Side-chain substitutions in a nanobody directed at an IstB-like ATP-binding protein

The starting design was a 120-residue nanobody (VHH), set against the helices and strands of an IstB-like ATP-binding protein from Actinomycetes. All structures and effects described here were computed rather than measured, and real binding may differ.

Target sequence: MPNGKTFGSWKSELSSIPQATQNALGTLEWVSRRENCVISGPSGTGKRHFIEALCHQAIDADLRVSWFTLETLAATFGRAHVDGSVAWTIAKICRSDIIVVDDIGLLPVGHETAEAFYRLVDAAYERRSLAVTSNIHPSGFDTIMPKTMATATVDRLMRHAHMVETSG

Starting nanobody: QVQLVETGGGLVQAGGSLRLSCAASGNIFFINTMGWFRQAPGKQRELVAAIAIIGKTKYADSVKGRFTISRDNTKGSVYLQMNSLKPEDTAVYYCAAGPFGLRRRNFEYWGRGTQVTVSS

Co-folded model of the target and the binder:
Amino acid sequence: MPNGKTFGSWKSELSSIPQATQNALGTLEWVSRRENCVISGPSGTGKRHFIEALCHQAIDADLRVSWFTLETLAATFGRAHVDGSVAWTIAKICRSDIIVVDDIGLLPVGHETAEAFYRLVDAAYERRSLAVTSNIHPSGFDTIMPKTMATATVDRLMRHAHMVETSG
Amino acid sequence: QVQLVETGGGLVQAGGSLRLSCAASGNIFFINTMGWFRQAPGKQRELVAAIAIIGKTKYADSVKGRFTISRDNTKGSVYLQMNSLKPEDTAVYYCAAGPFGLRRRNFEYWGRGTQVTVSS
Repeated sequence: MPNGKTFGSWKSELSSIPQATQNALGTLEWVSRRENCVISGPSGTGKRHFIEALCHQAIDADLRVSWFTLETLAATFGRAHVDGSVAWTIAKICRSDIIVVDDIGLLPVGHETAEAFYRLVDAAYERRSLAVTSNIHPSGFDTIMPKTMATATVDRLMRHAHMVETSG
Repeated sequence: QVQLVETGGGLVQAGGSLRLSCAASGNIFFINTMGWFRQAPGKQRELVAAIAIIGKTKYADSVKGRFTISRDNTKGSVYLQMNSLKPEDTAVYYCAAGPFGLRRRNFEYWGRGTQVTVSS
């Protein structure tokens, strides 16, 4: 969950993210081009702080921001599946300018969670920007979800993405 | 579907304090913005305070320094601490929530409201 981090509290010189990358992503031009931002690296390397800071700037620019983890995304789609409202739920999320999926974890996820993530990535592809934080590189997503879904998800997610790796 | 239930309203003397609480139920993980609006008799409903899921806040000028908004993202709850209350703060206070940013147009779900009355 977000905890209120901004660029005002961001220490760019202590980050492993190159300064030019920080500056480019901070312009939010990638959002207007419907590109994605994918940040991977170990826990505690500033991934969430950086994405929160970008979202603060996005809200200041009157952009629409939605925030999910894989768990809350799965819960959202699980309710929508029971209600028969999955398409409506996807359409509503895709009214956002930036959709955050935070905390893609080290643990395998169930089929329904993997499907929810895939469906969101597919729906947003070339239409909206995703901002994703992950403890593992996207090439390793097949270790936490079924391989066919992992491959399809990564293909769409990374096609128009700014890939950022952090280190401690 | 999201339902919002306010608690904590009541009668208080000028200079006093109240704490409003609002609990969201239903598909609460879709909620990215929560806030409080108020409506006095014969007046338009106005924003009091709003808070985004990332912690960014917005306050009406009339309540800055006296009111504090906070939220618990895991519970889907929002709170309004109201200090140094004035008779002009008397209104029905509505909890509101939405999927996006802090502007009024982004609030899609509304509670029934709770009465706050500040006596002189």

Residues are numbered sequentially along each chain, not by an antibody scheme. In CDR1, Phe30 lay against the target's Phe68, Lys92 and Ile93, while Asn32 hydrogen-bonded to the backbone of target Trp67. In CDR2, Ile53 and Ile54 met that tryptophan and the target's N-terminus, and Lys56 formed a salt bridge with target Asp60. CDR3 placed Phe100 against the target's Arg64, Arg95 and Ser96, with salt bridges nearby. Each variant was made from, and compared with, the best design so far, called the template.

Variant 1. Checked in silico, I53M/P99N looked like a major downgrade. In the template, Ile53 of CDR2 rested on the target's Met1, Pro2 and Trp67, and Pro99 of CDR3 on its Lys92. The variant could not be placed reliably on the target. Replacing a branched side chain and a rigid proline may have loosened both loops, but the two effects could not be separated.

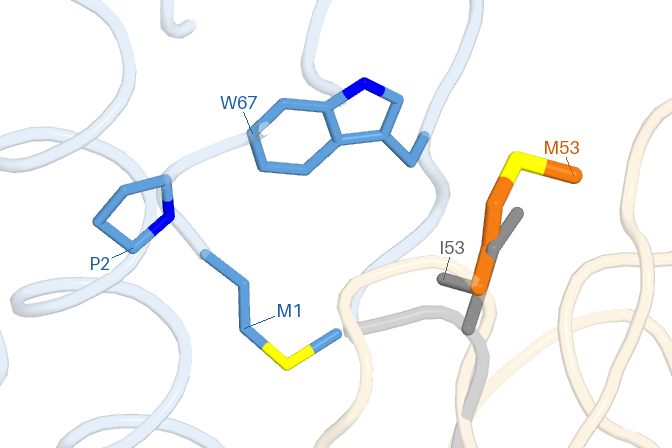
I53M beside target Met1, Pro2 and Trp67, with the old side chain in gray, the new one in orange and target residues in blue. Only one of the repeated predictions is pictured each time, with dashes for its possible hydrogen bonds; the text follows the consensus of the predictions, so the two can differ.

Variant 2. Per the model, N27P probably lowered affinity for the target. Asn27 of CDR1 had lain against target Arg79, and with proline the binding mode became uncertain. Proline restricts the backbone and has no amide hydrogen to donate, either of which might have disturbed the loop.

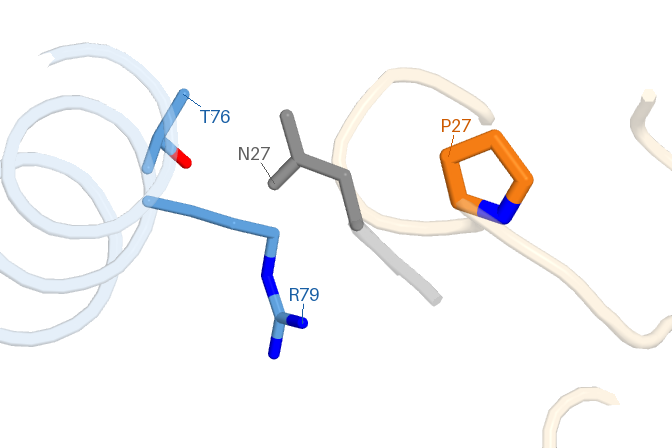
N27P with target Thr76 and Arg79.

Variant 3. Where F100E was made, predicted affinity slipped. Glutamate might seem a natural partner for the target's Arg64 and Arg95, yet no dependable pose emerged. Arginine also offers a flat guanidinium group and a hydrocarbon stem, and a ring lying against these was apparently worth more than an opposite charge.

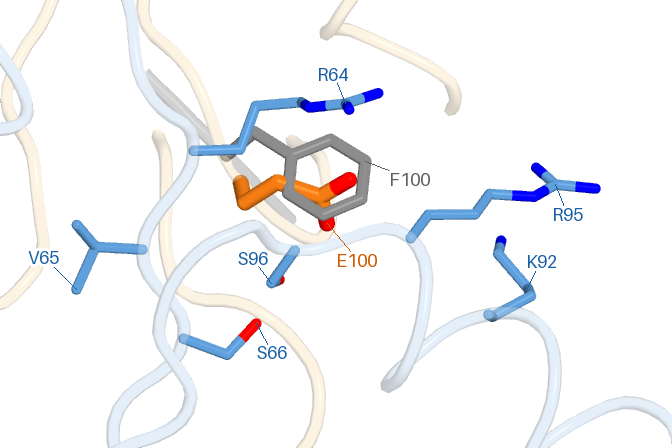
F100E among target Arg64, Lys92, Arg95 and Ser96.

Variant 4. Against the template, I54S lost heavily on predicted affinity. Ile54 of CDR2 had nestled among the target's Pro2, Cys55, His56, Ile59 and Trp67, with its backbone hydrogen-bonded to Gly4 and His56. The serine variant had no well-defined placement, probably because a small polar side chain could not cover this largely nonpolar patch.

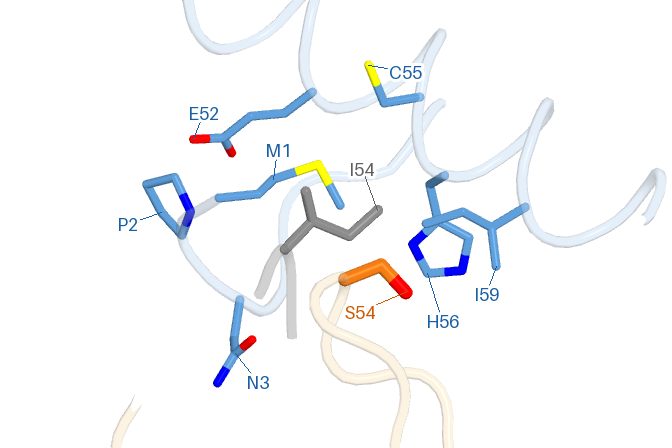
I54S with target Pro2, Cys55, His56 and Ile59.

Variant 5. F30K/F100T looked like a severe downgrade in silico. It removed the CDR1 ring that met the target's Phe68, Lys92 and Ile93, along with the CDR3 ring beside its arginines, and the modelled complex became unreliable. Lysine would bring positive charge near target Lys92, and threonine covers little surface, so either could have contributed.

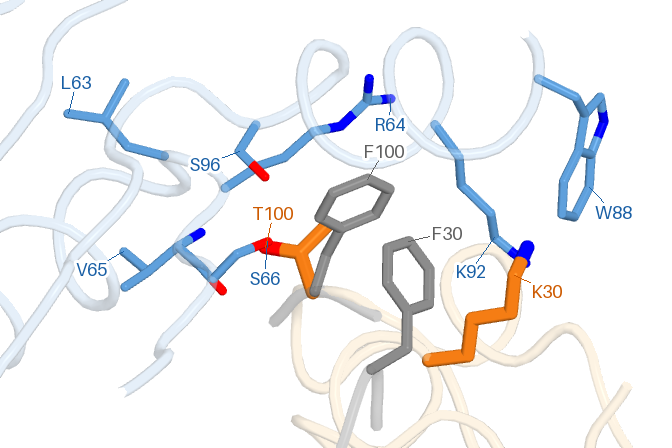
F30K/F100T overlaid on the template's pose, near target Arg64, Trp88, Lys92 and Ser96.

Variant 6. The model suggested that F100L weakened binding. Leucine kept the nonpolar character of the CDR3 residue facing target Arg64, Arg95 and Ser96, but gave no trustworthy pose. Hydrophobicity alone seemed insufficient here, pointing to the size or flatness of the ring.

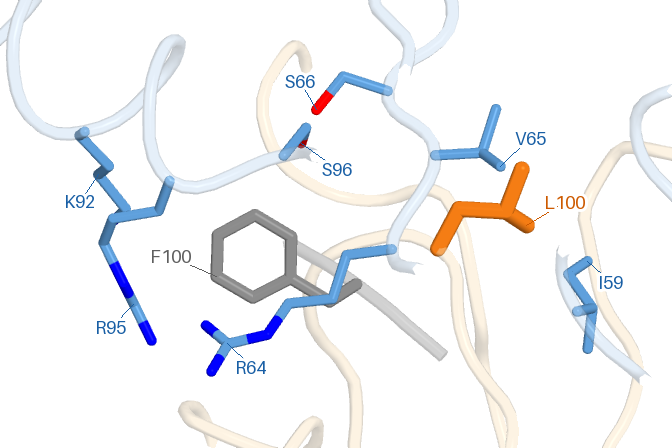
F100L with target Arg64, Val65, Arg95 and Ser96.

Variant 7. With F30L, predicted affinity climbed, and this variant became the template. Whereas phenylalanine had contacted the target's Phe68, Lys92 and Ile93, leucine kept Ile93 and reached Thr76, Trp88 and Thr89. The binder's Asn27 also gained a hydrogen bond to the backbone of target Thr76. The smaller, branched side chain may have let CDR1 settle more closely against these helical residues.

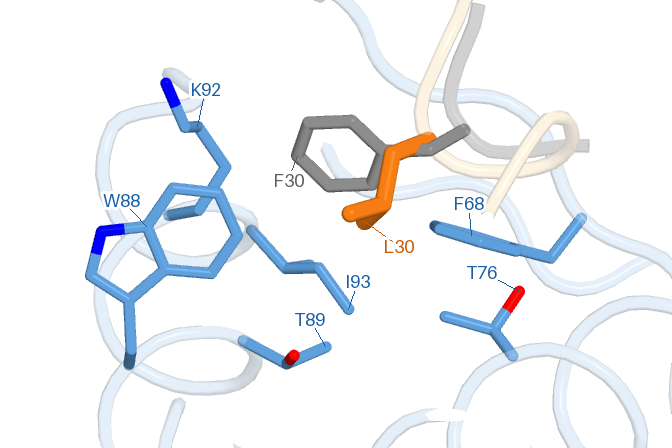
F30L among target Phe68, Thr76, Trp88, Thr89 and Ile93.

Variant 8. Compared with the new template, F100I lost on computed affinity. Isoleucine still touched the target's Arg64, Arg95 and Ser96, but the binder's Leu102 came away from target Ile59. A β-branched residue evidently could reach the same partners as the ring, though perhaps without supporting the rest of CDR3 as well.

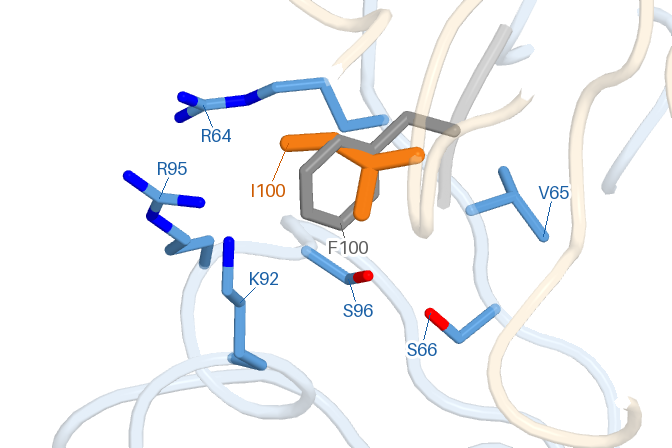
F100I with target Arg64, Arg95 and Ser96.

Variant 9. Examined in silico, A52F looked like an upgrade, and it joined F30L in the template. Ala52 of CDR2 had only grazed target Ile59, whereas phenylalanine lay against both Ile59 and Val65, probably filling unused nonpolar space. The binder's Ile54 gained contact with target Glu52, and its Arg105 hydrogen-bonded to the backbone of target Asp62. The improvement came despite losses in CDR1, where Gly26 gave up a hydrogen bond to target Arg79 and Asn27 left target Thr76.

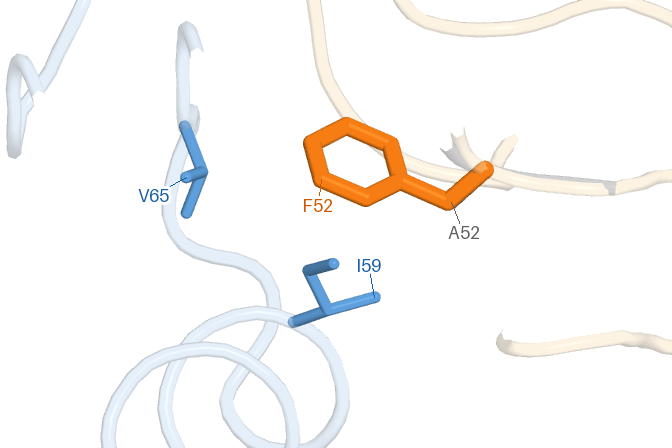
A52F with target Ile59 and Val65.

Variant 10. According to the model, G55R probably reduced affinity. Gly55 of CDR2 had merely brushed target Asn3, and arginine found no lasting partner. The contacts did not explain the decline, although glycine may allow a loop conformation that other residues adopt less easily.

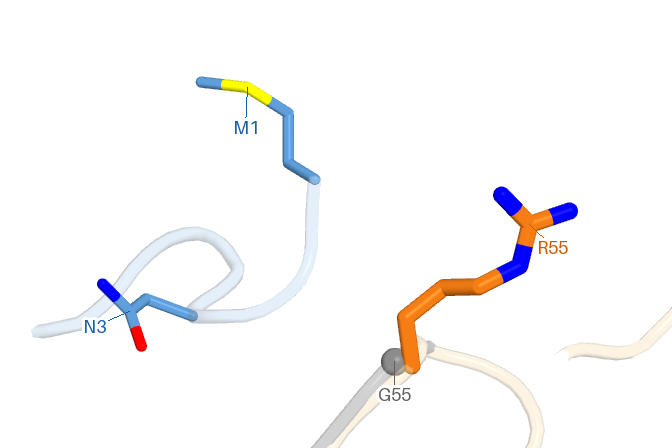
G55R near target Met1 and Asn3.

Variant 11. Where I54V was made, predicted affinity was essentially preserved, and the template kept isoleucine. By this stage Ile54 rested on the target's Glu52 and Trp67, and valine retained both. Taken with the serine result, this suggested that a branched nonpolar side chain mattered more than its exact length.

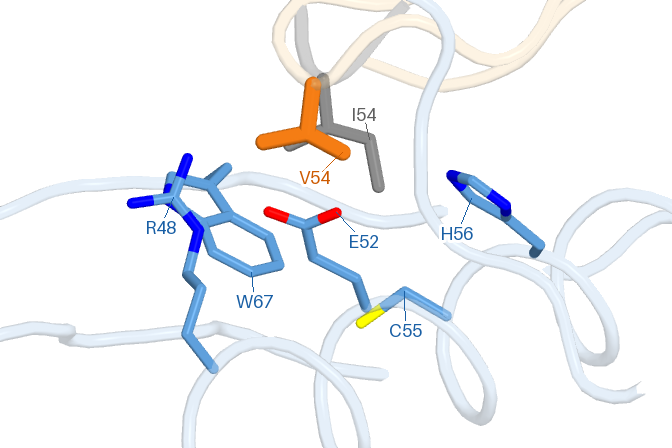
I54V with target Glu52, His56 and Trp67.

Variant 12. F29D roughly tied with the template on modelled affinity and was not carried forward. Phe29 of CDR1 had covered the target's Thr72 and Ala75, whereas aspartate touched Thr76 and formed a salt bridge with Arg79. The binder's Leu30 shifted from target Thr76 toward Phe68 and Lys92, and its Asn27 lost target Arg79. The new ion pair seemed only to balance the packing given up.

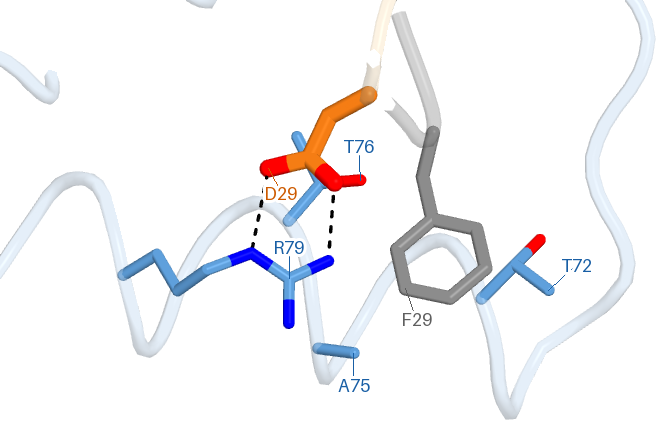
F29D with target Thr72, Ala75, Thr76 and Arg79.

Variant 13. In silico, I53F/G55M looked like a downgrade. Within CDR2, Phe53 met target Trp67 as isoleucine had, Met55 remained at the fringe of target Asn3, and Ile54 gained target His56. These contacts gave no clear reason for the loss. Removing Gly55 was a plausible cause, given G55R, but the added bulk at position 53 could also have mattered.

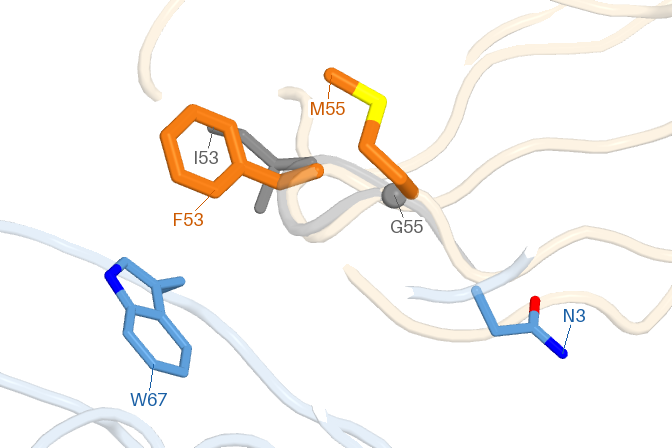
I53F/G55M with target Asn3 and Trp67.

Variant 14. Per the model, I53T/F100V probably lowered affinity sharply. Thr53 failed to hold isoleucine's contact with target Trp67, while Val100 kept the target's Arg64 and Ser96 but no longer reached Arg95. The binder's Arg105 moved from target Arg64 and lost its hydrogen bond to Asp62, and its Asn27 regained target Thr76. Reduced packing in both CDR2 and CDR3 was the likely cost, although the share of each was unknown.

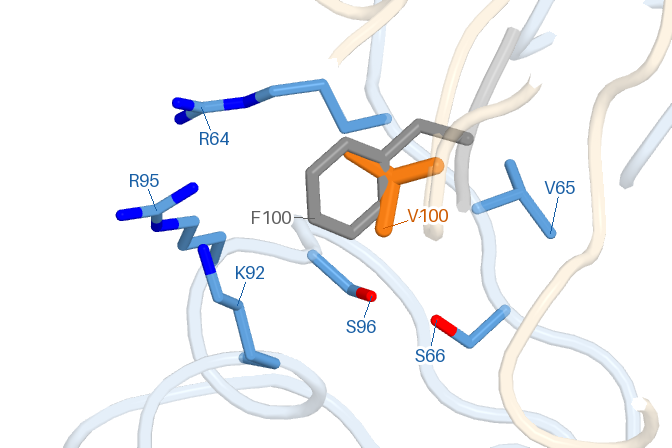
F100V with target Arg64, Arg95 and Ser96.

Variant 15. With N32L/P99A, expected affinity fell steeply. Asn32 of CDR1 had touched the target's Ser66 and Trp67 and hydrogen-bonded to the Trp67 backbone, while Pro99 of CDR3 only skimmed target Val65 and Ser66. The variant's position could not be established. A leucine side chain cannot hydrogen-bond to a strand, and alanine may have relaxed CDR3, but neither change was tested alone.

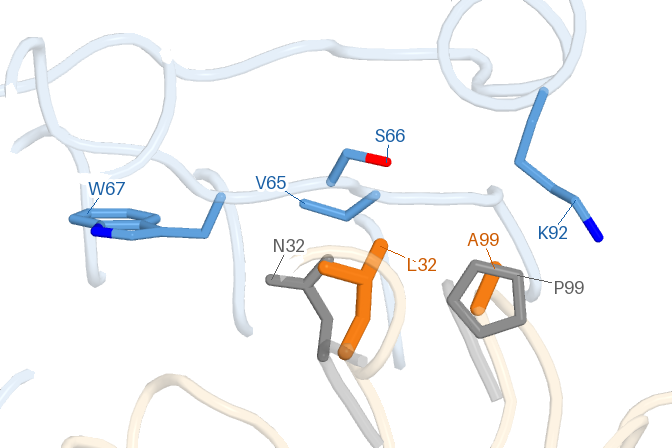
N32L/P99A overlaid on the template's pose, beside target Val65, Ser66 and Trp67.

Variant 16. Against the template, F100R lost by a wide margin on predicted affinity. Arginine still lay against the target's Arg64 and Arg95 but gave up Ser96, and it placed a positive charge beside two others. Repulsion probably compounded the loss of the aromatic ring.

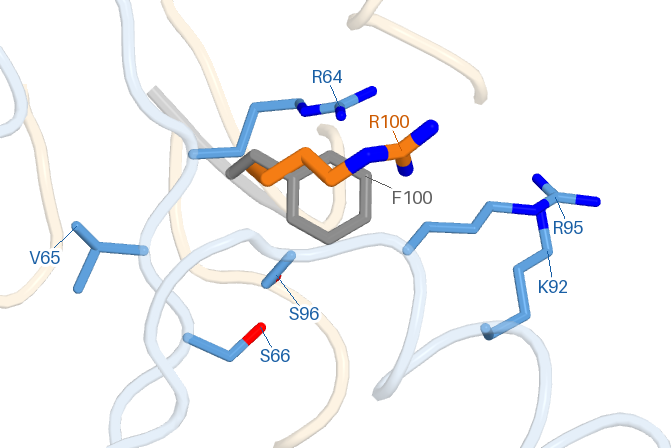
F100R with target Arg64, Arg95 and Ser96.

Variant 17. Checked in silico, F100Y/L102F looked like an upgrade, and both substitutions entered the template. Tyr100 kept the target's Arg64, Arg95 and Ser96, adding a hydrogen bond to the Lys92 backbone and a backbone-to-backbone bond with Val65. Phe102 took leucine's place on target Ile59, and the binder's Phe29 gained target Thr76. Meanwhile, the binder's Arg105 lost its bonds to target Asp62, and its Glu108 lost the salt bridge to target Arg95. A ring bearing a hydroxyl plausibly suited this polar site, though the gain could be credited only to the pair.

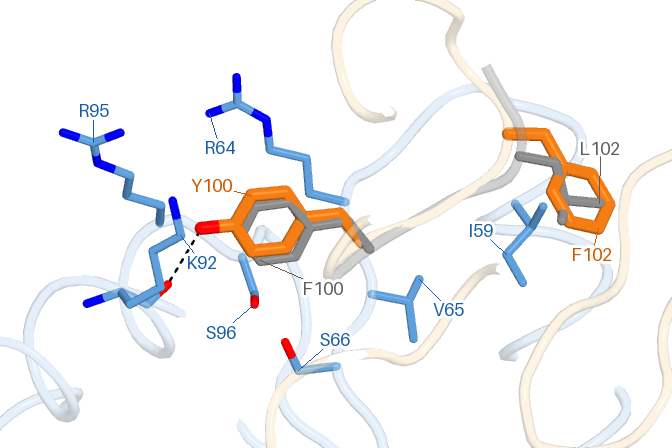
F100Y/L102F with target Ile59, Arg64, Val65, Lys92 and Arg95.

Variant 18. The model indicated that N32S/F102V greatly reduced affinity. Ser32 preserved the hydrogen bond to the backbone of target Trp67 but lost Ser66, and Val102 still touched target Ile59. At target Thr76, the binder's Asn27 displaced Phe29 as the contact, and its Pro99 gained a backbone hydrogen bond to target Ser66. Both new side chains were smaller and may have fitted less snugly, but the contacts hardly accounted for so large a decline.

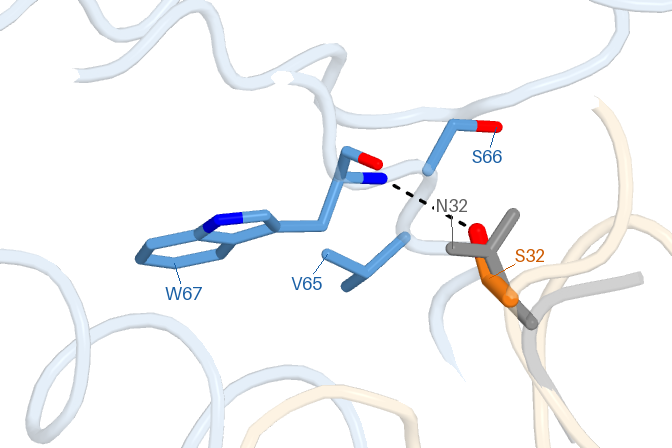
N32S with target Val65, Ser66 and Trp67.

The best design overall was variant 17, which carried F30L/A52F/F100Y/L102F. It was predicted to bind far better than the starting nanobody, with a confidently modelled interface.

Final nanobody: QVQLVETGGGLVQAGGSLRLSCAASGNIFLINTMGWFRQAPGKQRELVAAIFIIGKTKYADSVKGRFTISRDNTKGSVYLQMNSLKPEDTAVYYCAAGPYGFRRRNFEYWGRGTQVTVSS

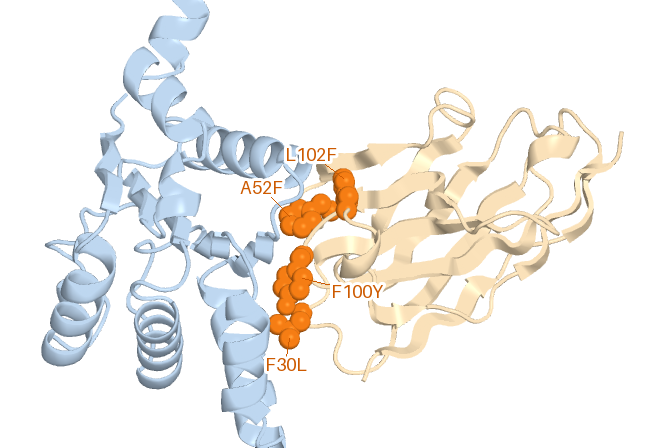
The final complex, with the target in pale blue, the binder in pale orange and side chains that differ from the start as orange spheres.

For this target, the predictions favor nonpolar packing from all three loops, supported by hydrogen bonds to the target's backbone. In CDR1, they favor leucine at position 30, among the target's Phe68, Thr76, Trp88, Lys92 and Ile93, and retention of Asn32 beside its Ser66 and Trp67. Position 29 accepts either phenylalanine or aspartate. In CDR2, they favor phenylalanine at 52, over the target's Ile59, Val65 and Trp67, with isoleucine at 53, isoleucine or valine at 54, and glycine at 55. The binder's Lys56 and Glu108 retained salt bridges to target Asp60 and Lys92, respectively, but were never varied.

In CDR3, the predictions favor an aromatic ring at position 100 against the target's Arg64 and Arg95, with the best result from Tyr100 paired with Phe102 on target Ile59. They weigh against aliphatic or charged residues at 100, serine at 54, arginine at 55 and proline at 27. Replacing Asn32, Ile53 or Pro99 also appears risky, although that evidence came only from double substitutions.